# Substitutions in a nanobody against an Anaerotruncus tautomerase family protein

The target, a tautomerase family protein from Anaerotruncus: MPSIKIFSARQKTAGQKRQLVAAVARAFTEQMGKQSNCAVALFETDCVSFPEGLDPLDYLIVEIDIFPGRTLDQKRALYRAVADGIRAAGQSTAGLKIVLHEPPLENWGIASGQVASEFLAKKGRGV

The starting nanobody: QVQLQESGGGLVQAGGSLRLSCAASAANFSNYLMGWYRQAPGKERAAAAAALGDGSATAADSVKGRFTISRDNAKNTVYLQMNSLKPEDTAVYYCAAIDLDSNFDFYWGQGTQVTVSS

The two are predicted to dock like this:
């Protein structure tokens, strides 16, 4: 299951938070074609070090953890959809950075703590 | 839902080659891990090879260097090229589509028999 974390320095009302989280979730599901499925969490910070000439309140990082194997075309479409969704929710993208993590299957602990690569190597069910 | 149909199985002599194909009916085919699993008589079904949507592939140690999985996302098709076949490769070969994002749901084909004679 994909995991998305949003880190933002700009404080938001409860309604603004919900709209931002929903916009990012919608962008991901539309591009990935799944009905279920990504957990999206928003983390606000009041302490940011930015290079001179940048507005610290524009600090906005979207980190996406997904299983490996997406193509470059899929990634390009995802990044664009996330940025467009954030703007449609009324948020600036001036400081936006999107980081996609695709940990190898052995780095995913699934279900009851099983290693994903080992689970997939075994038969899926007894027949 | 995903439906899978294997083809290309048959009888072949040891040292020979076969190419299996699997046609998939799936929206967003490239989002699935595609795999070939095999079940020999009296054994449990086990992975032989798998390919991610970007084409990166793995193979079980027992077939590494002999079997190559590939996929054509434009045609919703996955292939298994099987070279240097051995009698122990005799099994029913199943195409699988695995949805990694939905708790690893497996979708299976009906299987195709591969028989390698001495």

Both chains are numbered sequentially, without an antibody numbering scheme. The site took in the target's Pro2, the region around Met32 and Ser36, the loop from Phe67 to Thr71 with nearby Gln74, and the helix carrying Phe119, Leu120 and Lys123. All structures and effects described here came from a prediction model, and real binding may differ. Each variant was made from, and compared with, the best design so far, called the template.

## G53L, D54A and L100F

In CDR2, Gly53 grazed the target's Gly69 and Thr71, while Asp54 lay against Gly69 and made a main-chain hydrogen bond with it. In CDR3, Leu100 rested on the target's Phe67 and Leu120. Substituting all three was predicted to weaken binding greatly. No reliable complex emerged, and the loss could not be assigned to one position.

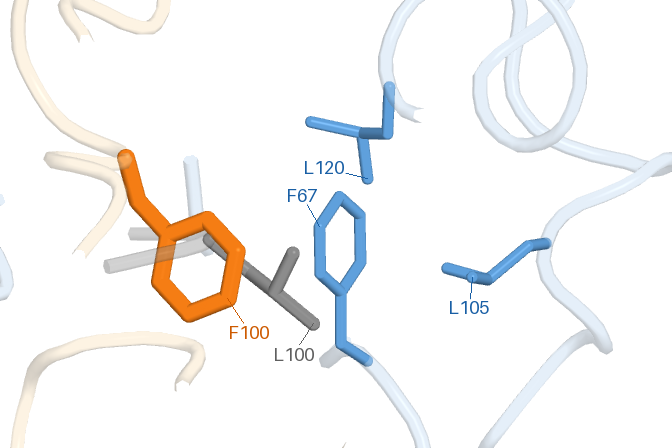
L100F beside target Phe67, Leu105 and Leu120, with the old side chain gray, the new one orange and target residues blue. Here and below, any dashes link polar atoms that lie close in one sampled model; the text goes by what most predictions agree on, which may be fewer bonds.

## D101Y

Asp101 in CDR3 touched the target's Pro2 and formed a salt bridge with Arg70. Tyrosine here was predicted to strengthen binding, and this variant became the template. Tyr101 contacted the target's Pro2, Met32, Ser36, Phe67 and Arg70 and hydrogen-bonded to the Phe67 backbone. The binder's Asn31 also traded its bond to the Met32 backbone for one to Arg70. Filling this partly hydrophobic pocket with a ring tipped by a hydroxyl was probably worth more than the salt bridge.

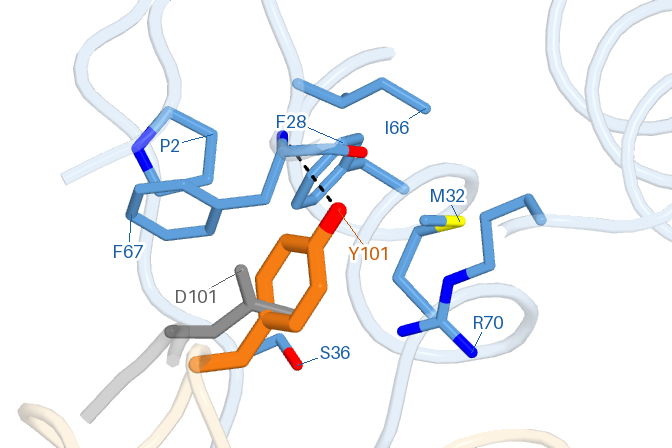
D101Y among target Pro2, Met32, Ser36, Phe67 and Arg70.

## F106M

Phe106 in CDR3 leaned on the target's Leu120. By the model, the methionine variant was less likely to bind. Met106 lay against the target's Lys123 and Gly124 instead, and the binder lost hydrogen bonds to Gln74 and Ala121, though it gained one to Met32. A flexible chain may have braced the helix less well than a flat ring.

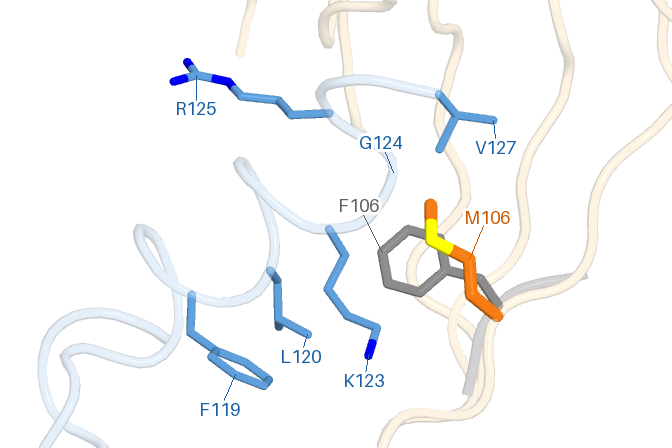
F106M near target Leu120, Lys123 and Gly124.

## L52M, I98M and Y101R

Leu52 in CDR2 covered the target's Pro68 and Gly69, Ile98 in CDR3 just reached Leu120, and Tyr101 filled the Pro2 pocket. The combination was predicted to be very damaging. The model could not place it with confidence. Losing the tyrosine was a plausible cause, though either methionine could have contributed.

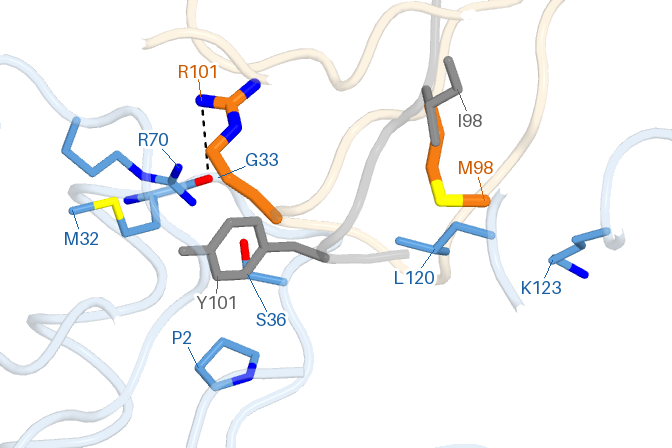
Y101R and I98M with target Pro2, Met32, Ser36, Arg70 and Leu120.

## L100Y

The binder's Leu100 sat between the target's Phe67 and Leu120. Tyrosine in its place was predicted to be severely harmful. There was no dependable pose to inspect, but a larger, rigid side chain with a polar tip may have fitted poorly in a hydrophobic space that suited leucine.

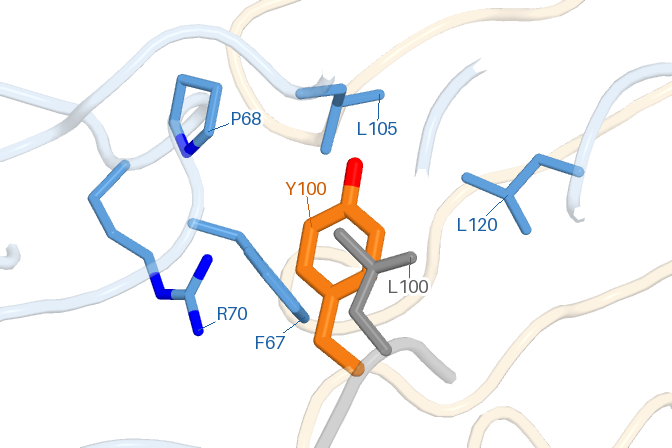
L100Y beside target Phe67, Pro68 and Leu120.

## N31R, L100W and Y101K

Asn31 in CDR1 hydrogen-bonded to the target's Arg70 and Gln74, while Leu100 and Tyr101 both met Phe67. With all three replaced, the nanobody was far less likely to bind, by the model. It found no settled position. Extra bulk at 100 and new positive charges near the target's Arg70 were both possible causes.

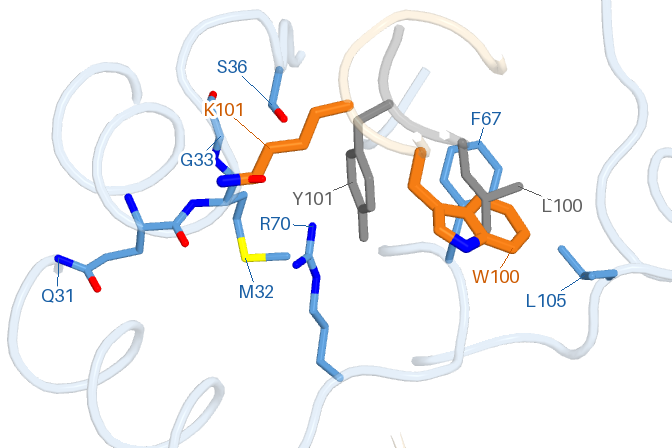
Y101K and L100W, laid onto the template's pose, near target Met32, Ser36, Phe67 and Arg70.

## G53K

The binder's Gly53 made only glancing contact with the target's Gly69 and Thr71. Lysine was predicted to weaken binding sharply. No trustworthy complex was obtained. Glycine's small size or backbone freedom may have been what let CDR2 lie close to the target loop.

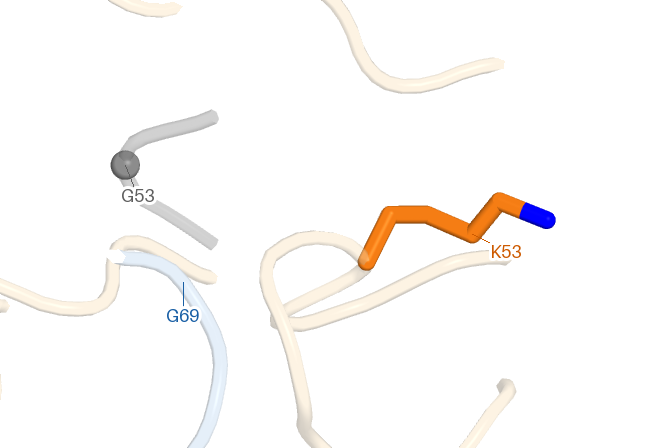
G53K, laid onto the template's pose, next to target Gly69.

## F104I, D105Q and F106G

In CDR3, Phe104 nestled among the target's Phe67, Ile110, Ala116, Phe119 and Leu120. Asp105 had no consistent partner, and Phe106 touched Leu120. This set was predicted to be highly damaging. The binder's placement became uncertain, probably because removing both rings stripped away much of its hydrophobic surface, although the substitutions were not separated.

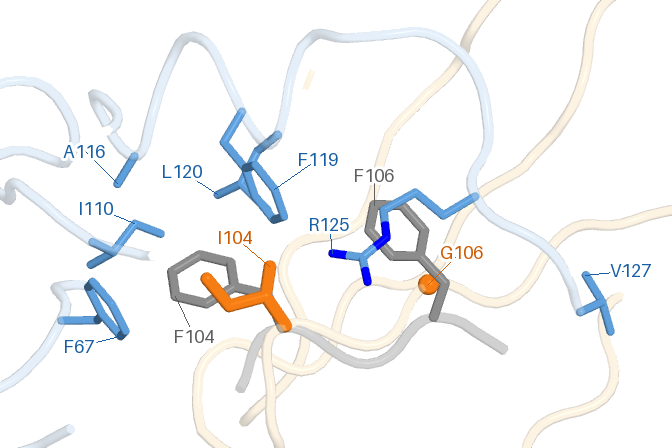
F104I and F106G with target Phe67, Ile110, Ala116, Phe119 and Leu120.

## Y101K

Tyr101 occupied the Pro2 pocket and bonded to the target's Phe67 backbone. Lysine, this time alone, was predicted to be very harmful. It gave no credible pose. It lacked the ring and would have brought a positive charge near the target's Arg70, either of which could have mattered.

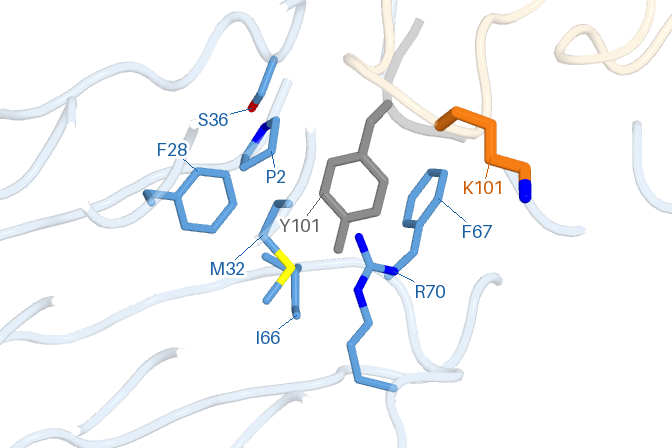
Y101K among target Pro2, Met32, Ser36, Phe67 and Arg70.

## S30G, L100N and Y101E

Ser30 in CDR1 hydrogen-bonded to the target's Gln74, and Leu100 and Tyr101 flanked Phe67. The model rated this variant much less likely to bind. It could not be docked reliably. Any attraction between Glu101 and the target's Arg70 apparently did not make up for the lost side chains.

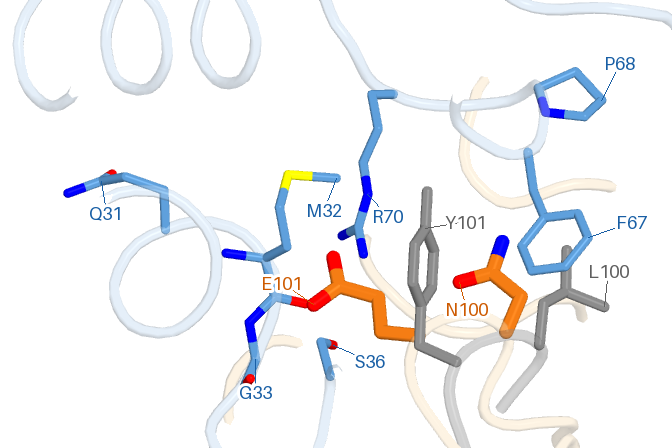
Y101E and L100N, laid onto the template's pose, near target Met32, Ser36, Phe67 and Arg70.

## Y101L

The ring of Tyr101 spanned the target's Pro2, Met32, Ser36, Phe67 and Arg70. Exchanging it for leucine was predicted to weaken binding. Leu101 reached only the target's Met32 and Ile66, with no hydrogen bond, and the binder's Asn31 let go of Arg70. Hydrophobicity alone seemed unable to replace tyrosine's reach and hydroxyl.

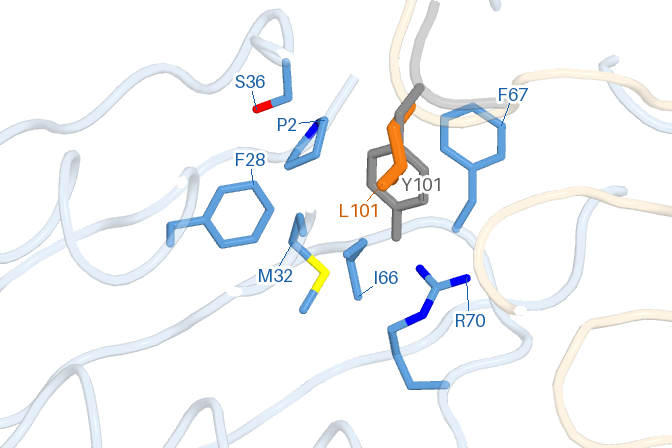
Y101L with target Pro2, Met32, Ile66 and Phe67.

## D54T

The binder's Asp54 lay on the target's Gly69, their backbones hydrogen-bonded. Threonine was predicted to be harmful. Thr54 only brushed Gly69 and Thr71, and that bond disappeared, while the binder's Leu33 moved from the target's Leu120 to Leu105. Since the lost bond involved the main chain, the branched side chain may have acted by altering the shape of CDR2.

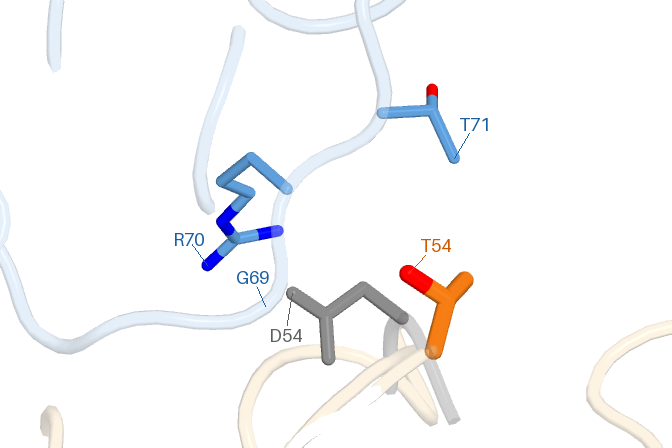
D54T beside target Gly69, Arg70 and Thr71.

## S30T, G53L and I98M

The binder's Ser30 bonded to the target's Gln74, Gly53 skimmed Gly69 and Thr71, and Ile98 lightly touched Leu120. Together the substitutions were predicted to weaken binding substantially. Each new residue found partners on the target: Thr30 bonded to Arg70 and Gln74, Leu53 met Phe67 and Pro68, and Met98 met Leu120 and Lys123. But the nanobody shifted, losing the bonds from its Asn31 to Gln74 and its Ala47 to Ala121. The added contacts may have come at the expense of the overall fit.

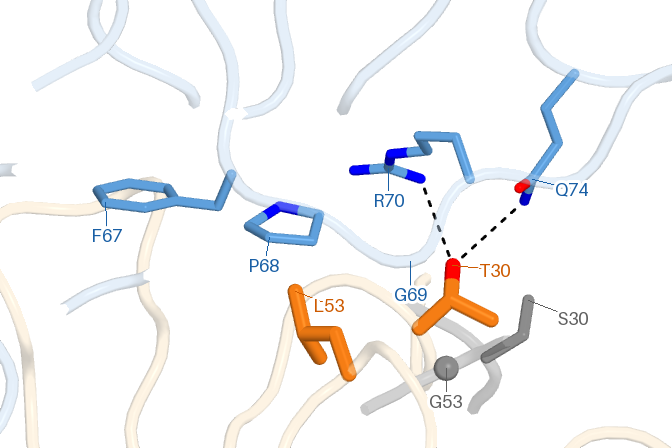
G53L and S30T with target Phe67, Pro68, Arg70 and Gln74.

## N31Y, L52G and S102A

The binder's Asn31 bonded to the target's Arg70 and Gln74, Leu52 covered Pro68 and Gly69, and Ser102 in CDR3 had no lasting contact. This trio was predicted to be advantageous, and all three were carried into the new template. Tyr31 bonded to Arg70 through its backbone, while Gly52 and Ala102 only grazed the target's Gly69 and Gln35, respectively.

Elsewhere, the binder's Gly53 gained a main-chain bond to Gly69, Asn103 bonded to Lys123, and Phe104 reached Leu105, while framework bonds to Leu120 and Ala121 were lost. Removing the leucine may have let CDR2 settle closer, but no substitution could be credited individually.

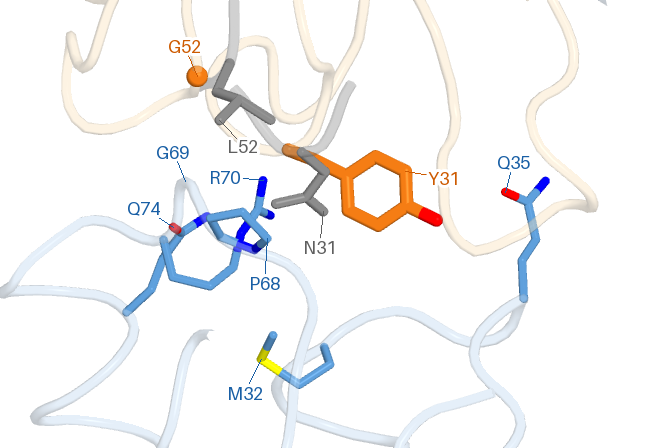
N31Y and L52G near target Pro68, Gly69, Arg70 and Gln74.

## D99N

Asp99 in CDR3 was only just in contact with the target's Gln35. The neutral amide was predicted to be damaging. Asn99 touched Gln35 just as lightly, so local contacts did not explain the result. Farther away, hydrogen bonds were reshuffled and the binder's Phe104 left the target's Leu105, hinting that the aspartate helped shape CDR3.

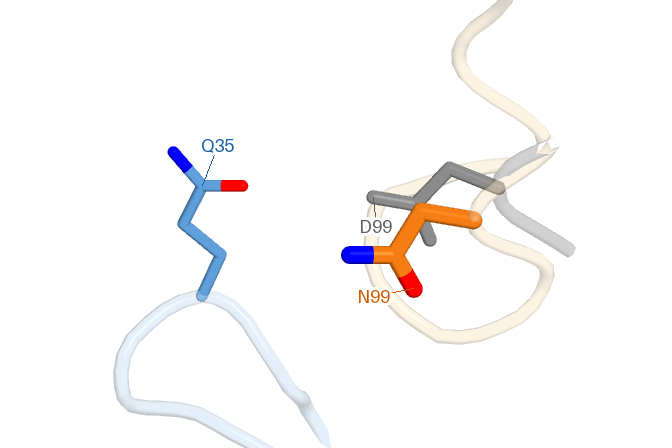
D99N beside target Gln35.

## G52T, G53H and D99L

The binder's Gly52 grazed the target's Gly69, Gly53 made a main-chain bond with it, and Asp99 lay near Gln35. By the model, replacing them made binding far less likely. No convincing pose remained. Crowding at Gly69 would fit the earlier results at position 53, but the aspartate was also gone.

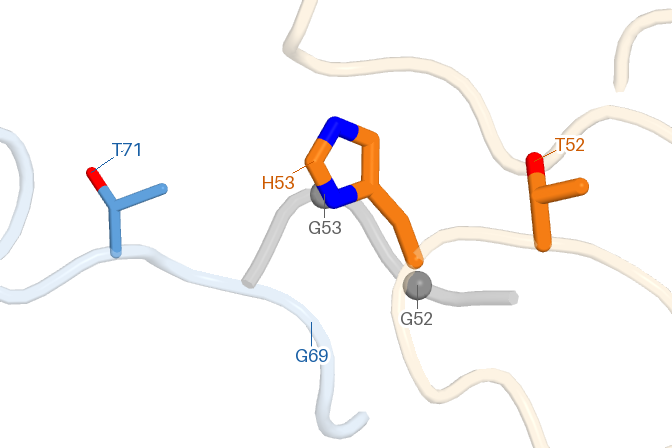
G53H and G52T beside target Gly69 and Thr71.

## Y32F, D54P and I98R

Tyr32 in CDR1 brushed the target's Arg70, Asp54 bonded to Gly69, and Ile98 sat at the edge of Leu120. The three substitutions were predicted to be strongly harmful. The model gave no firm placement. Proline lacks a backbone NH and could have disrupted the pairing with Gly69, though its effect was not isolated.

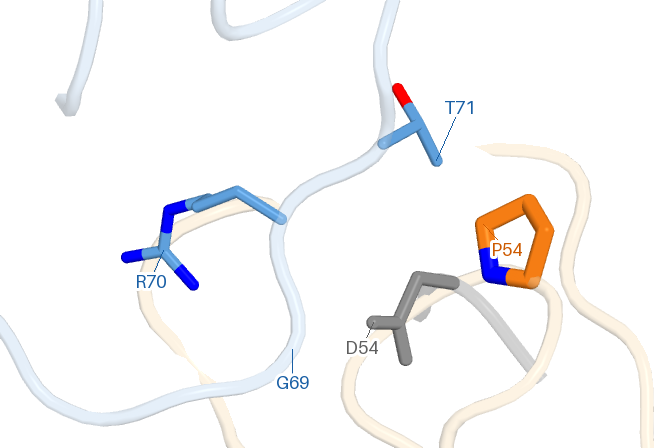
D54P near target Gly69, Arg70 and Thr71.

## Y101H

In this template, Tyr101 touched the target's Pro2, Ser36 and Phe67 and still bonded to the Phe67 backbone. Histidine was predicted to weaken binding markedly. His101 kept those neighbors but not the hydrogen bond, and the framework residues Glu44 and Arg45 lost contact with the target's Arg125 and Gly124. The shorter ring probably could not stand in for the hydroxyl, though the contacts did not fully explain so large a loss.

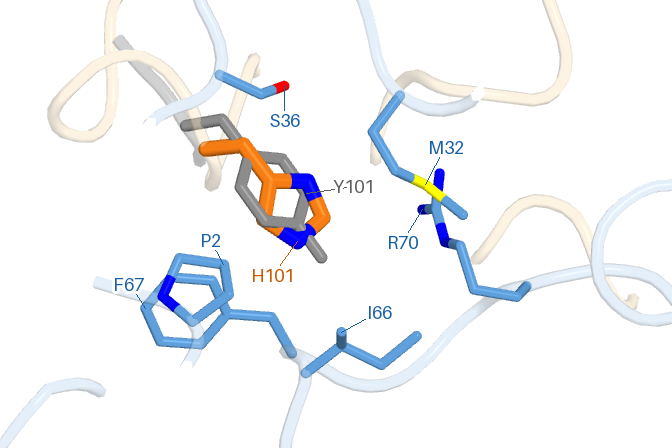
Y101H among target Pro2, Ser36, Phe67 and Arg70.

## The resulting design

The best design overall carried N31Y, L52G, D101Y and S102A: QVQLQESGGGLVQAGGSLRLSCAASAANFSYYLMGWYRQAPGKERAAAAAAGGDGSATAADSVKGRFTISRDNAKNTVYLQMNSLKPEDTAVYYCAAIDLYANFDFYWGQGTQVTVSS

It was predicted to bind much better than the starting nanobody, with moderate confidence in the modelled interface.

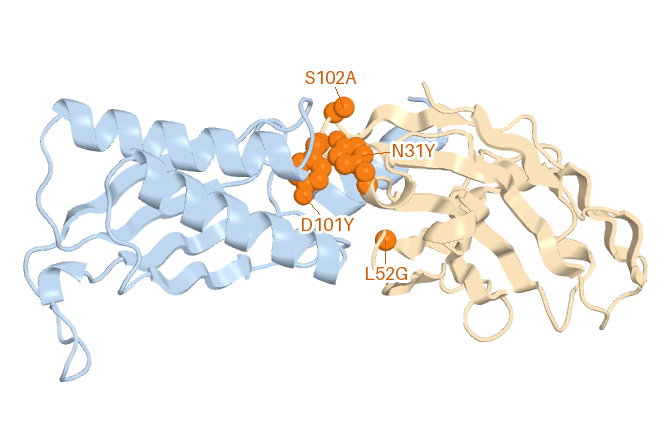
The final complex, with the target pale blue, the binder pale orange and side chains that differ from the start as orange spheres.

## What this target wants from a binder

The predictions favored tyrosine at binder position 101, filling the pocket by the target's Pro2 and bonding to the Phe67 backbone. Aspartate, leucine, lysine and histidine all fared worse. They also favored hydrophobic CDR3 side chains on the surface from the target's Phe67 to Leu120: leucine at 100 and phenylalanine at 104 and 106, although 104 was never changed alone.

Against the target's Gly69, the model preferred a compact CDR2 making main-chain bonds, with glycine at 53 and aspartate at 54. Glycine at 52, Tyr31 and Ala102 were supported only as a group. Polar contacts completed the modelled interface, with the binder's Ser30 bonding to Arg70 and Gln74, and its Glu44 and Asp105 forming salt bridges with Arg125 and Lys123.

The predictions argued against adding a side chain at 53, putting an aromatic ring at 100, placing a charge at 101 or neutralizing Asp99. Even binder residues that scarcely touched the target, such as Gly53 early on and Asp99, were not free to vary.